Refining a helical minibinder against a flavodoxin family protein

The site on this flavodoxin family protein from Actinomycetota poses a mixed chemical problem. Its loops display leucines and aromatic rings beside charged side chains and backbone groups, so a binder must cover greasy surfaces while giving polar atoms suitable partners. The structures and binding outcomes here are computed, and none comes from an experiment.

Target sequence: MRAVVIYESLTGNTRKVADLVAAGLTEAGHPTVACPVTMIDYAALHEAELVVVGGWTDGLFFVAQRPGRLGRLKKIPAIAGKRALCYATYALDAGRVLEKLIAVVESKGAVVEGGMTIRRDRLEQGAADLVDRVLANVVSA

Starting binder, 80 residues: QIEVNEDWLADFLEEMQIVGKKIKKKYLGKGKKSKEDKKNFKKAKKIYNKILKQMYKFYDGDMDIEELLELRQELIDLAQ

The two are predicted to dock like this:
Amino acid sequence: MRAVVIYESLTGNTRKVADLVAAGLTEAGHPTVACPVTMIDYAALHEAELVVVGGWTDGLFFVAQRPGRLGRLKKIPAIAGKRALCYATYALDAGRVLEKLIAVVESKGAVVEGGMTIRRDRLEQGAADLVDRVLANVVSA
Amino acid sequence: QIEVNEDWLADFLEEMQIVGKKIKKKYLGKGKKSKEDKKNFKKAKKIYNKILKQMYKFYDGDMDIEELLELRQELIDLAQ
């Protein structure tokens, strides 16, 4: 299976998860590249069966937290019919950020199979859990 | 003395969100809000946006750490 991880990151946390997920899936025999949302590898995206989308939590006074730099995430191209997973990194409280990120990715036509929130002190464990979820789903299909 | 790297930025942002939680409690809590409270909350929103704008400059090498620390102190002062 080919996959792509598309991320928006402010302090490197979301990028670190993206890199770990891409490395973990590639090591498991599923070629995967990670790219920032501002420099999407469109050839890899075209060939991908799975799109993983990562965002960070913008907690503007904990009033309607949202995916950070949401305008960039909304520029993800149409990915009709592709499978997707989402993750949101956070420090204190993710709020409803994961749900909002999923909605954006669904609006691009992906079939979003789920997602997770990942606290900044558990990035490695969160990435491993996300890889395990992907691998379990591939095996069962 | 202070090494400004990704870990420092993440810690800094978390601190600003902790301060922001105090600001929410102080200015957006239930009850009557004065003209001064509304003004101070608007000011806090502007300061937070300036903080994010500076942090966006980190990877280009353009972040002004002295300005960032001044903005931090302004936000802390509003939270007290």

Each variant is built on the incumbent, the best design so far, and compared with it. Mutations are always in the binder.

1. The first variant changes L to Y at position 9 and I to M at position 23, both in helix 1, where the original residues touch target T11 and F61, respectively. Predicted affinity is far lower, with no reliable binding pose. The bulky tyrosine may crowd target T11, though the methionine could also be responsible.

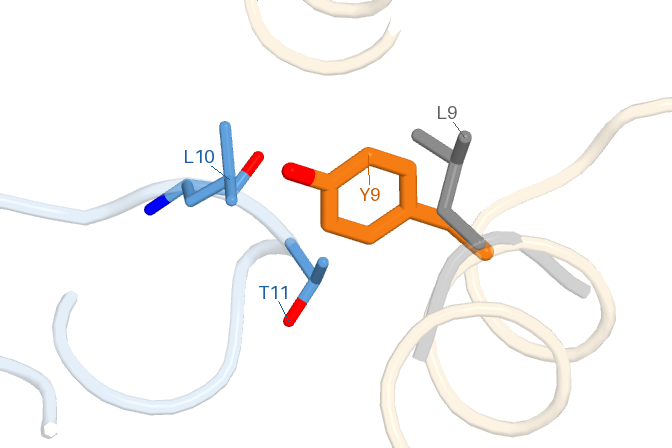
L to Y at position 9, overlaid on the incumbent's pose near target L10 and T11, with the old side chain gray, the new one orange and target residues blue. Each close-up shows one of several predicted models, with close polar atoms joined by dashes; the text follows the consensus of the predictions, so the two can differ.

2. Next come E to Q at position 6, which contacts target T11 and forms a salt bridge with R15, and Q to W at position 17, which grazes several target loop residues. The pair is expected to hurt. The tryptophan reaches target L60, A91 and L92, and binder Y48 and Y56 gain hydrogen bonds. However, the salt bridge disappears and binder E14 and I18 lose contacts, losses that may outweigh the gains.

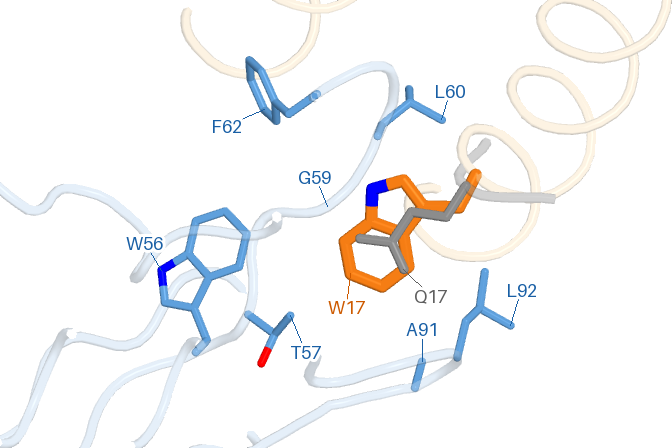
Q to W at position 17, with target L60, A91 and L92.

3. This variant combines A to Q at position 10, K to Q at position 21 and Y to F at position 48. The alanine brushes target T11, N13 and R120, the lysine lies against target F62, and the tyrosine, in helix 2, covers target L60 and F61. Predicted affinity falls sharply, and the complex cannot be modelled with confidence, leaving the cause unresolved.

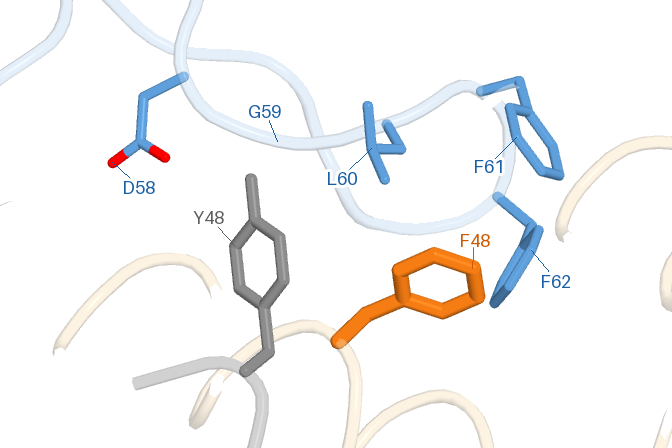
Y to F at position 48, beside target D58 through F62.

4. Helix 2 receives F to Y at position 41, which rests on target F61, and M to Y at position 55, which rests on target L10. These mutations are expected to hurt badly, and no dependable pose emerges. Both bring hydroxyls to nonpolar contacts, which may be costly.

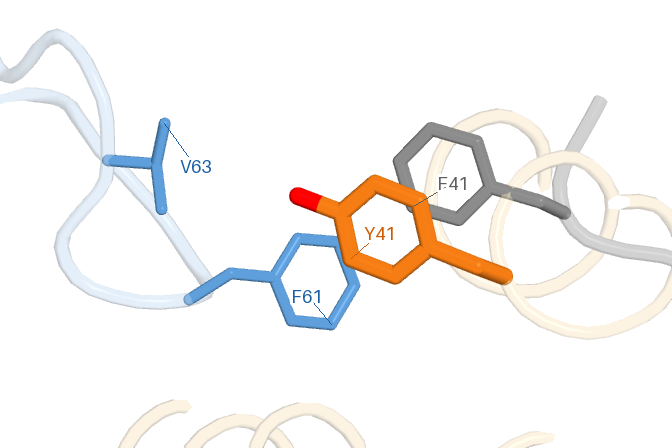
F to Y at position 41, near target F61 and V63.

5. The mutations are A to E at position 10, near target N13 and R120, and Y to E at position 56, whose ring contacts target L10, W56 and R69. Predicted affinity is much lower, and the binder's placement is uncertain. Despite the nearby arginines, added negative charge probably cannot replace the ring's packing.

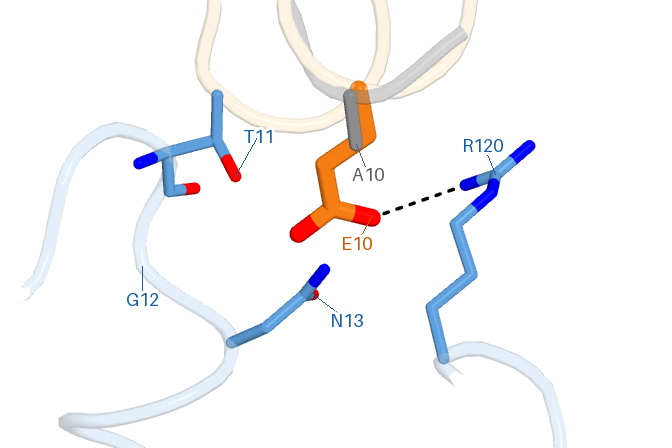
A to E at position 10, with target T11, G12, N13 and R120.

6. A to E at position 10 now accompanies Y to R at position 56, altering the same contacts. This too is expected to hurt greatly and yields no trustworthy pose. Neither charge works at position 56 in this pairing, although the shared glutamate at position 10 could explain both results.

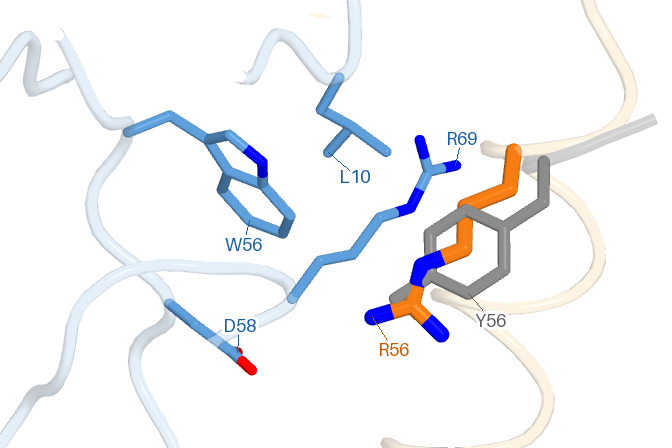
Y to R at position 56, with target L10, W56, D58 and R69.

7. Here the changes are D to W at position 11, which pairs with target R120, and K to H at position 24, which touches target F61, F62 and V63 and hydrogen bonds to the F62 backbone. Predicted affinity is about the same, so the incumbent stays. The salt bridge goes and the histidine keeps only target F61, while binder Y48 gains a possibly compensating hydrogen bond to target D58.

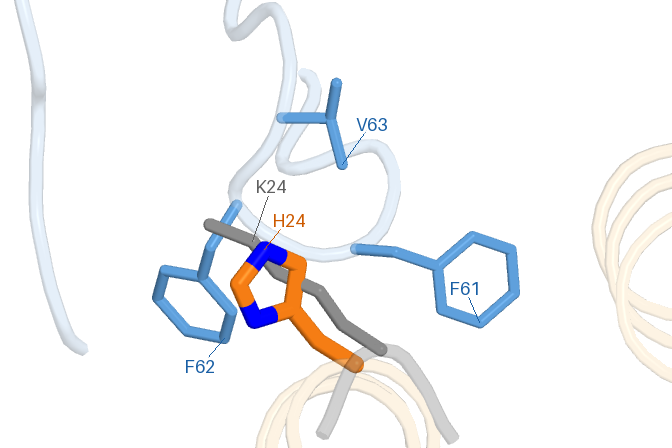
K to H at position 24, beside target F61, F62 and V63.

8. Helix 1 takes A to S at position 10, close to target N13 and R120, and I to L at position 18, which contacts target L92. Predicted affinity is higher, and this variant becomes the incumbent. The serine hydrogen bonds to target N13 and R120, while the leucine preserves its predecessor's contact. A small hydroxyl plausibly fits where glutamine or glutamate is too long, though the leucine may share the credit.

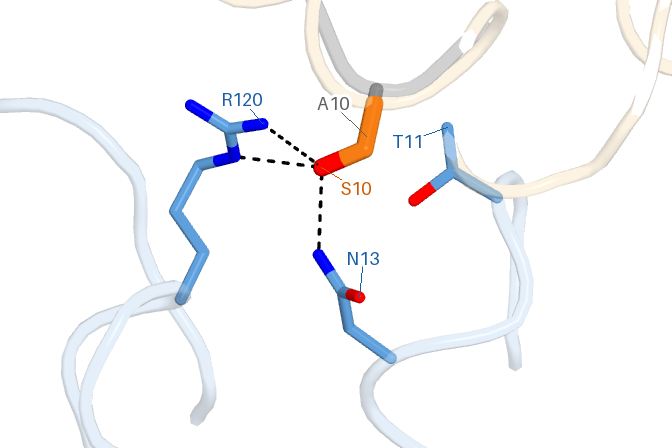
A to S at position 10, with target T11, N13 and R120.

9. This variant has Q to R at position 17, L to Y at position 52 and M to G at position 55. The glutamine skims the target's loops, the leucine meets target W56, and the methionine meets target L10. The combination is expected to hurt severely, and no convincing pose is found. Glycine removes a packing side chain and may weaken the helix, while the larger replacements may crowd the interface.

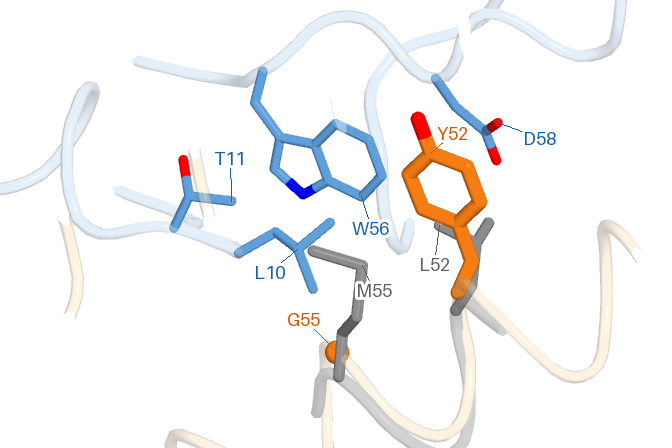
L to Y at position 52 and M to G at position 55, overlaid on the incumbent's pose near target L10 and W56.

10. The mutations are D to V at position 11, the partner of target R120; K to E at position 45, against target F61; and Y to F at position 56, which now hydrogen bonds to target E8 and W56. Predicted affinity is lower. Packing at positions 45 and 56 survives, but the salt bridge and both hydrogen bonds vanish, as does binder Y59's bond to the target G12 backbone. Since variant 7 tolerates losing that salt bridge, the missing hydroxyl is a reasonable suspect.

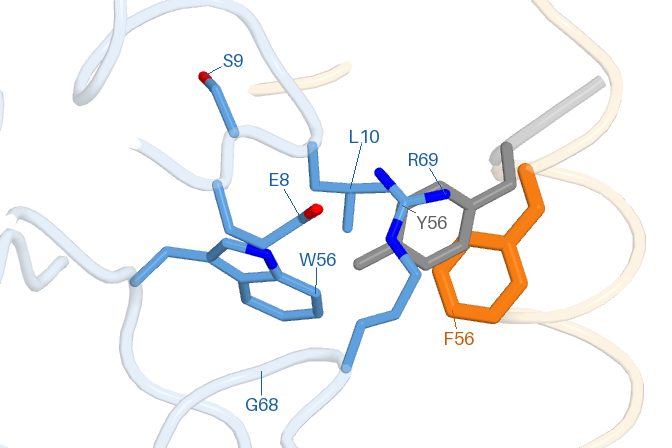
Y to F at position 56, with target E8, L10, W56 and R69.

11. Next are D to W at position 7, E to Q at position 14 and Y to N at position 48. The two acids pair with target K16 and R120, respectively, and the tyrosine touches target L60. Predicted affinity drops steeply, without a credible pose. Removing two charge pairs and an aromatic contact together is probably too much.

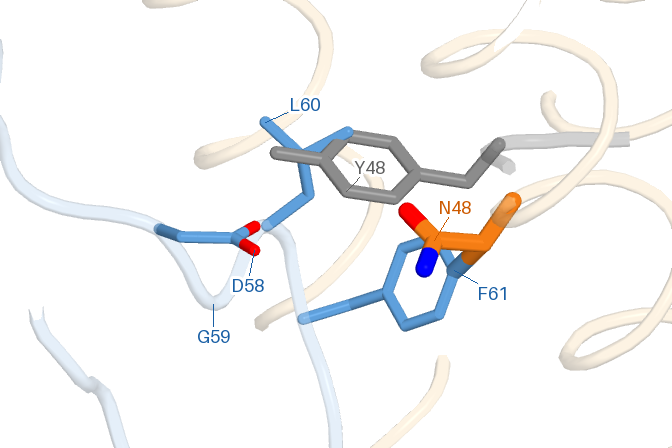
Y to N at position 48, near target D58 through F61.

12. This variant makes D to E at position 11, opposite target R120; Q to I at position 17, near target T57; and Y to Q at position 56, against target L10, W56 and R69. It is expected to hurt greatly, with the pose left uncertain. As in variants 5 and 6, losing the ring at position 56 is a plausible cause.

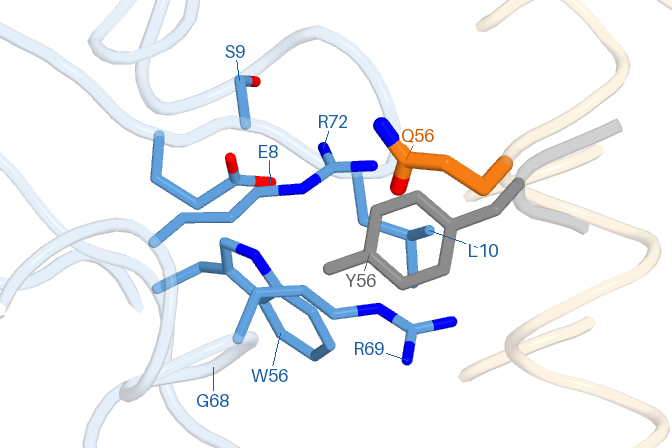
Y to Q at position 56, with target E8, L10, W56 and R69.

13. The changes are E to F at position 14, L to Q at position 18 and K to Y at position 45. The glutamate touches target A91 and L92 and pairs with R120, the leucine also touches target L92, and the lysine meets target F61. Predicted affinity is essentially unchanged, and the incumbent remains. The phenylalanine covers target A91, L92 and R120, the glutamine only brushes L92, and the tyrosine retains F61. Aromatic packing may offset the lost salt bridge.

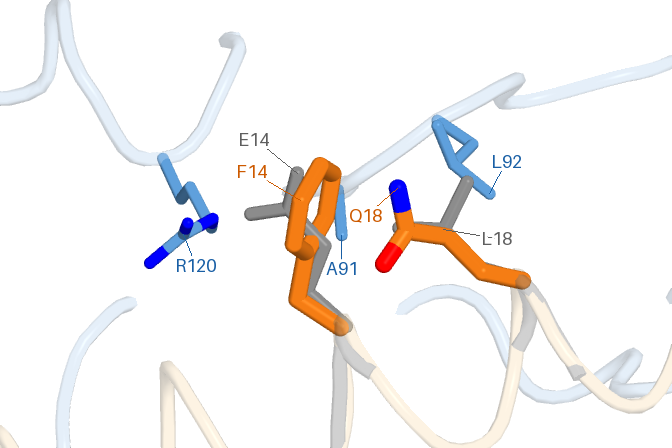
E to F at position 14 and L to Q at position 18, with target A91, L92 and R120.

14. This variant introduces L to M at position 28 and D to E at position 62, both in loops, plus Q to E at position 54 in helix 2. The leucine grazes target V63, and the others have no lasting target contact. The set is expected to help, and all three mutations carry forward. None of the new residues consistently touches the target. Binder Y56 adds packing against target E8, but the contacts do not clearly explain the gain.

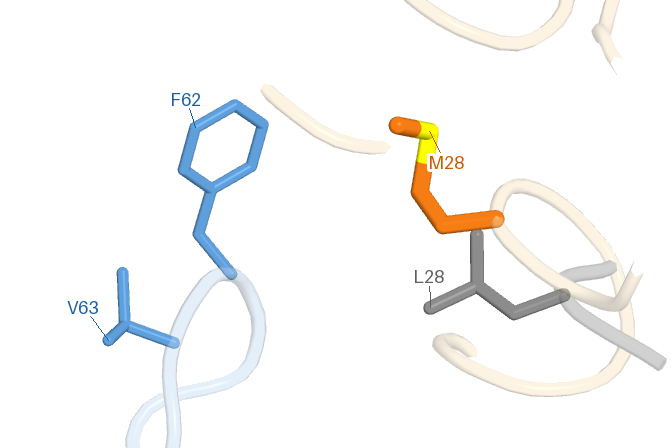
L to M at position 28, near target F62 and V63.

15. The mutations are D to Y at position 11, paired with target R120; Y to R at position 48, which now bonds to target D58 and touches F61; and M to S at position 55, against target L10. Predicted affinity is far lower, and no reliable pose results. Arginine could in principle pair with target D58, but losing two large packing residues probably dominates.

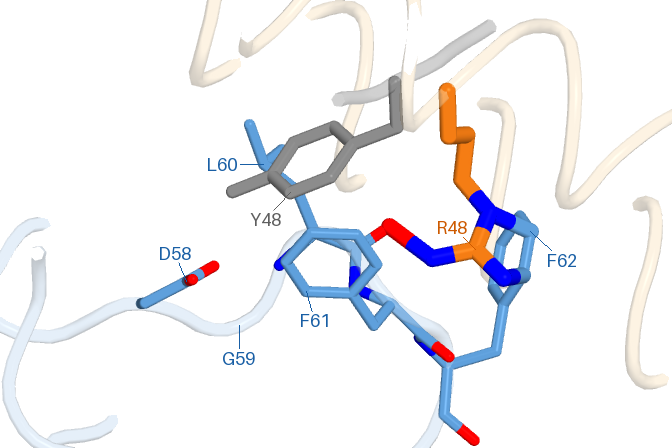
Y to R at position 48, beside target D58 through F62.

16. Here L to I at position 52, against target W56, joins two helix 3 mutations: E to K at position 67, with no persistent target contact, and L to F at position 75, against target F61. Predicted affinity is higher, making this the incumbent. The isoleucine touches both target L10 and W56, the phenylalanine meets target L60, and the lysine still makes no regular contact. A closer hydrophobic fit is a likely reason, though no mutation is tested alone.

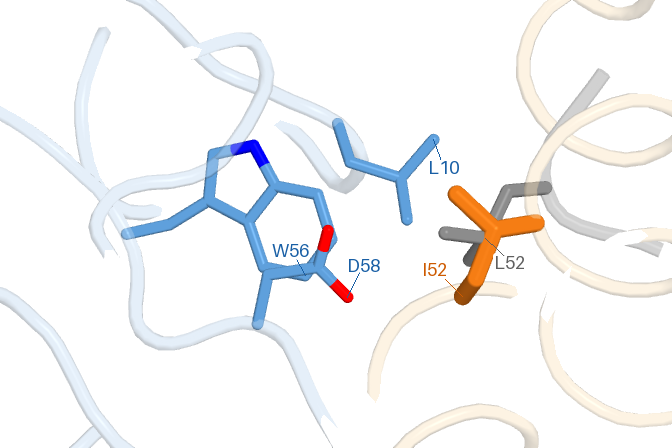
L to I at position 52, with target L10, W56 and D58.

17. This variant makes L to I at position 18, against target L92; K to R at position 24, against target F62; and Y to V at position 48, which lies on target G59 and L60 and hydrogen bonds to D58 and the G59 backbone. The trio is expected to hurt badly. Positions 18 and 24 keep their contacts. The valine touches target L60 and F62 but cannot make the hydrogen bonds, which may account for much of the loss.

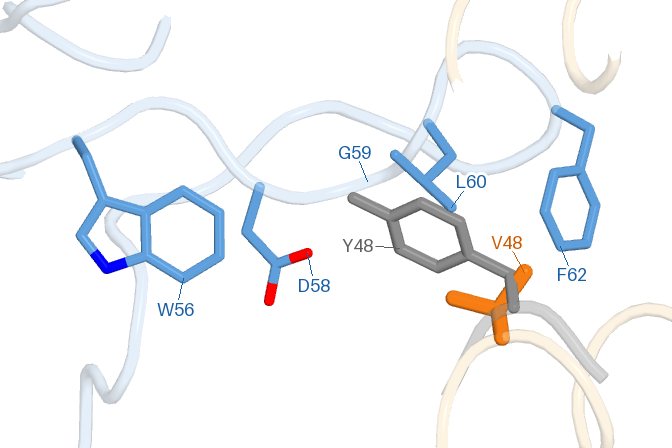
Y to V at position 48, with target D58, G59, L60 and F62.

18. L to R at position 13, which nestles against target L10, T11 and W56, accompanies L to I at position 18, against target L92. Predicted affinity is much lower. The isoleucine keeps its contact, while the arginine retains only target W56 and bonds to the T57 backbone, a bond that binder Q17 loses. Binder E6 and Y59 also shift partners. A charge in this hydrophobic cluster is probably disruptive, although the isoleucine, shared with variant 17, may contribute.

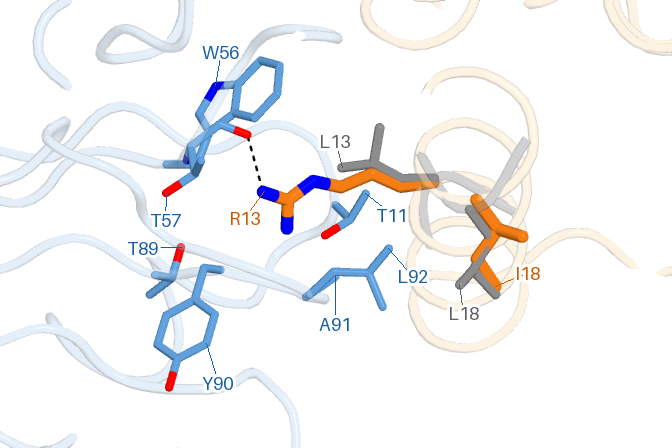
L to R at position 13 and L to I at position 18, with target T11, W56, T57 and L92.

The best design is variant 16, which accumulates the mutations of variants 8, 14 and 16. Its interface is modelled confidently, and its predicted affinity is far higher than the starting binder's.

Final sequence: QIEVNEDWLSDFLEEMQLVGKKIKKKYMGKGKKSKEDKKNFKKAKKIYNKIIKEMYKFYDGEMDIEKLLELRQEFIDLAQ

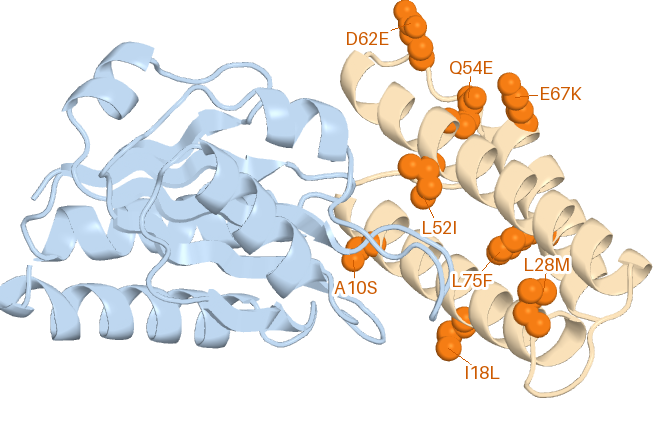
The final complex, with the target pale blue, the binder pale orange and side chains that differ from the start as orange spheres.

Because mutations always come in groups, the preferences at individual positions are inferences. The predictions favor hydrophobic side chains around target L10, T11 and W56, supplied by binder L9, L13, I52 and M55, with binder F41 and F75 on target L60 and binder L18 on target L92. They favor tyrosines at binder positions 48 and 56, where a ring packs while its hydroxyl can reach target D58 or E8. Binder Y59 and Q17 add hydrogen bonds to the target backbone.

Among the other polar contacts, the predictions favor a small serine at binder position 10 for target N13 and R120, and acids at positions 6 and 7 for target R15 and K16. Binder positions 11 and 14 look more flexible, each accepting an aromatic residue in one combination. The changes to avoid are long side chains at position 10, a charge at position 13, and replacement of binder Y48, M55 or Y56.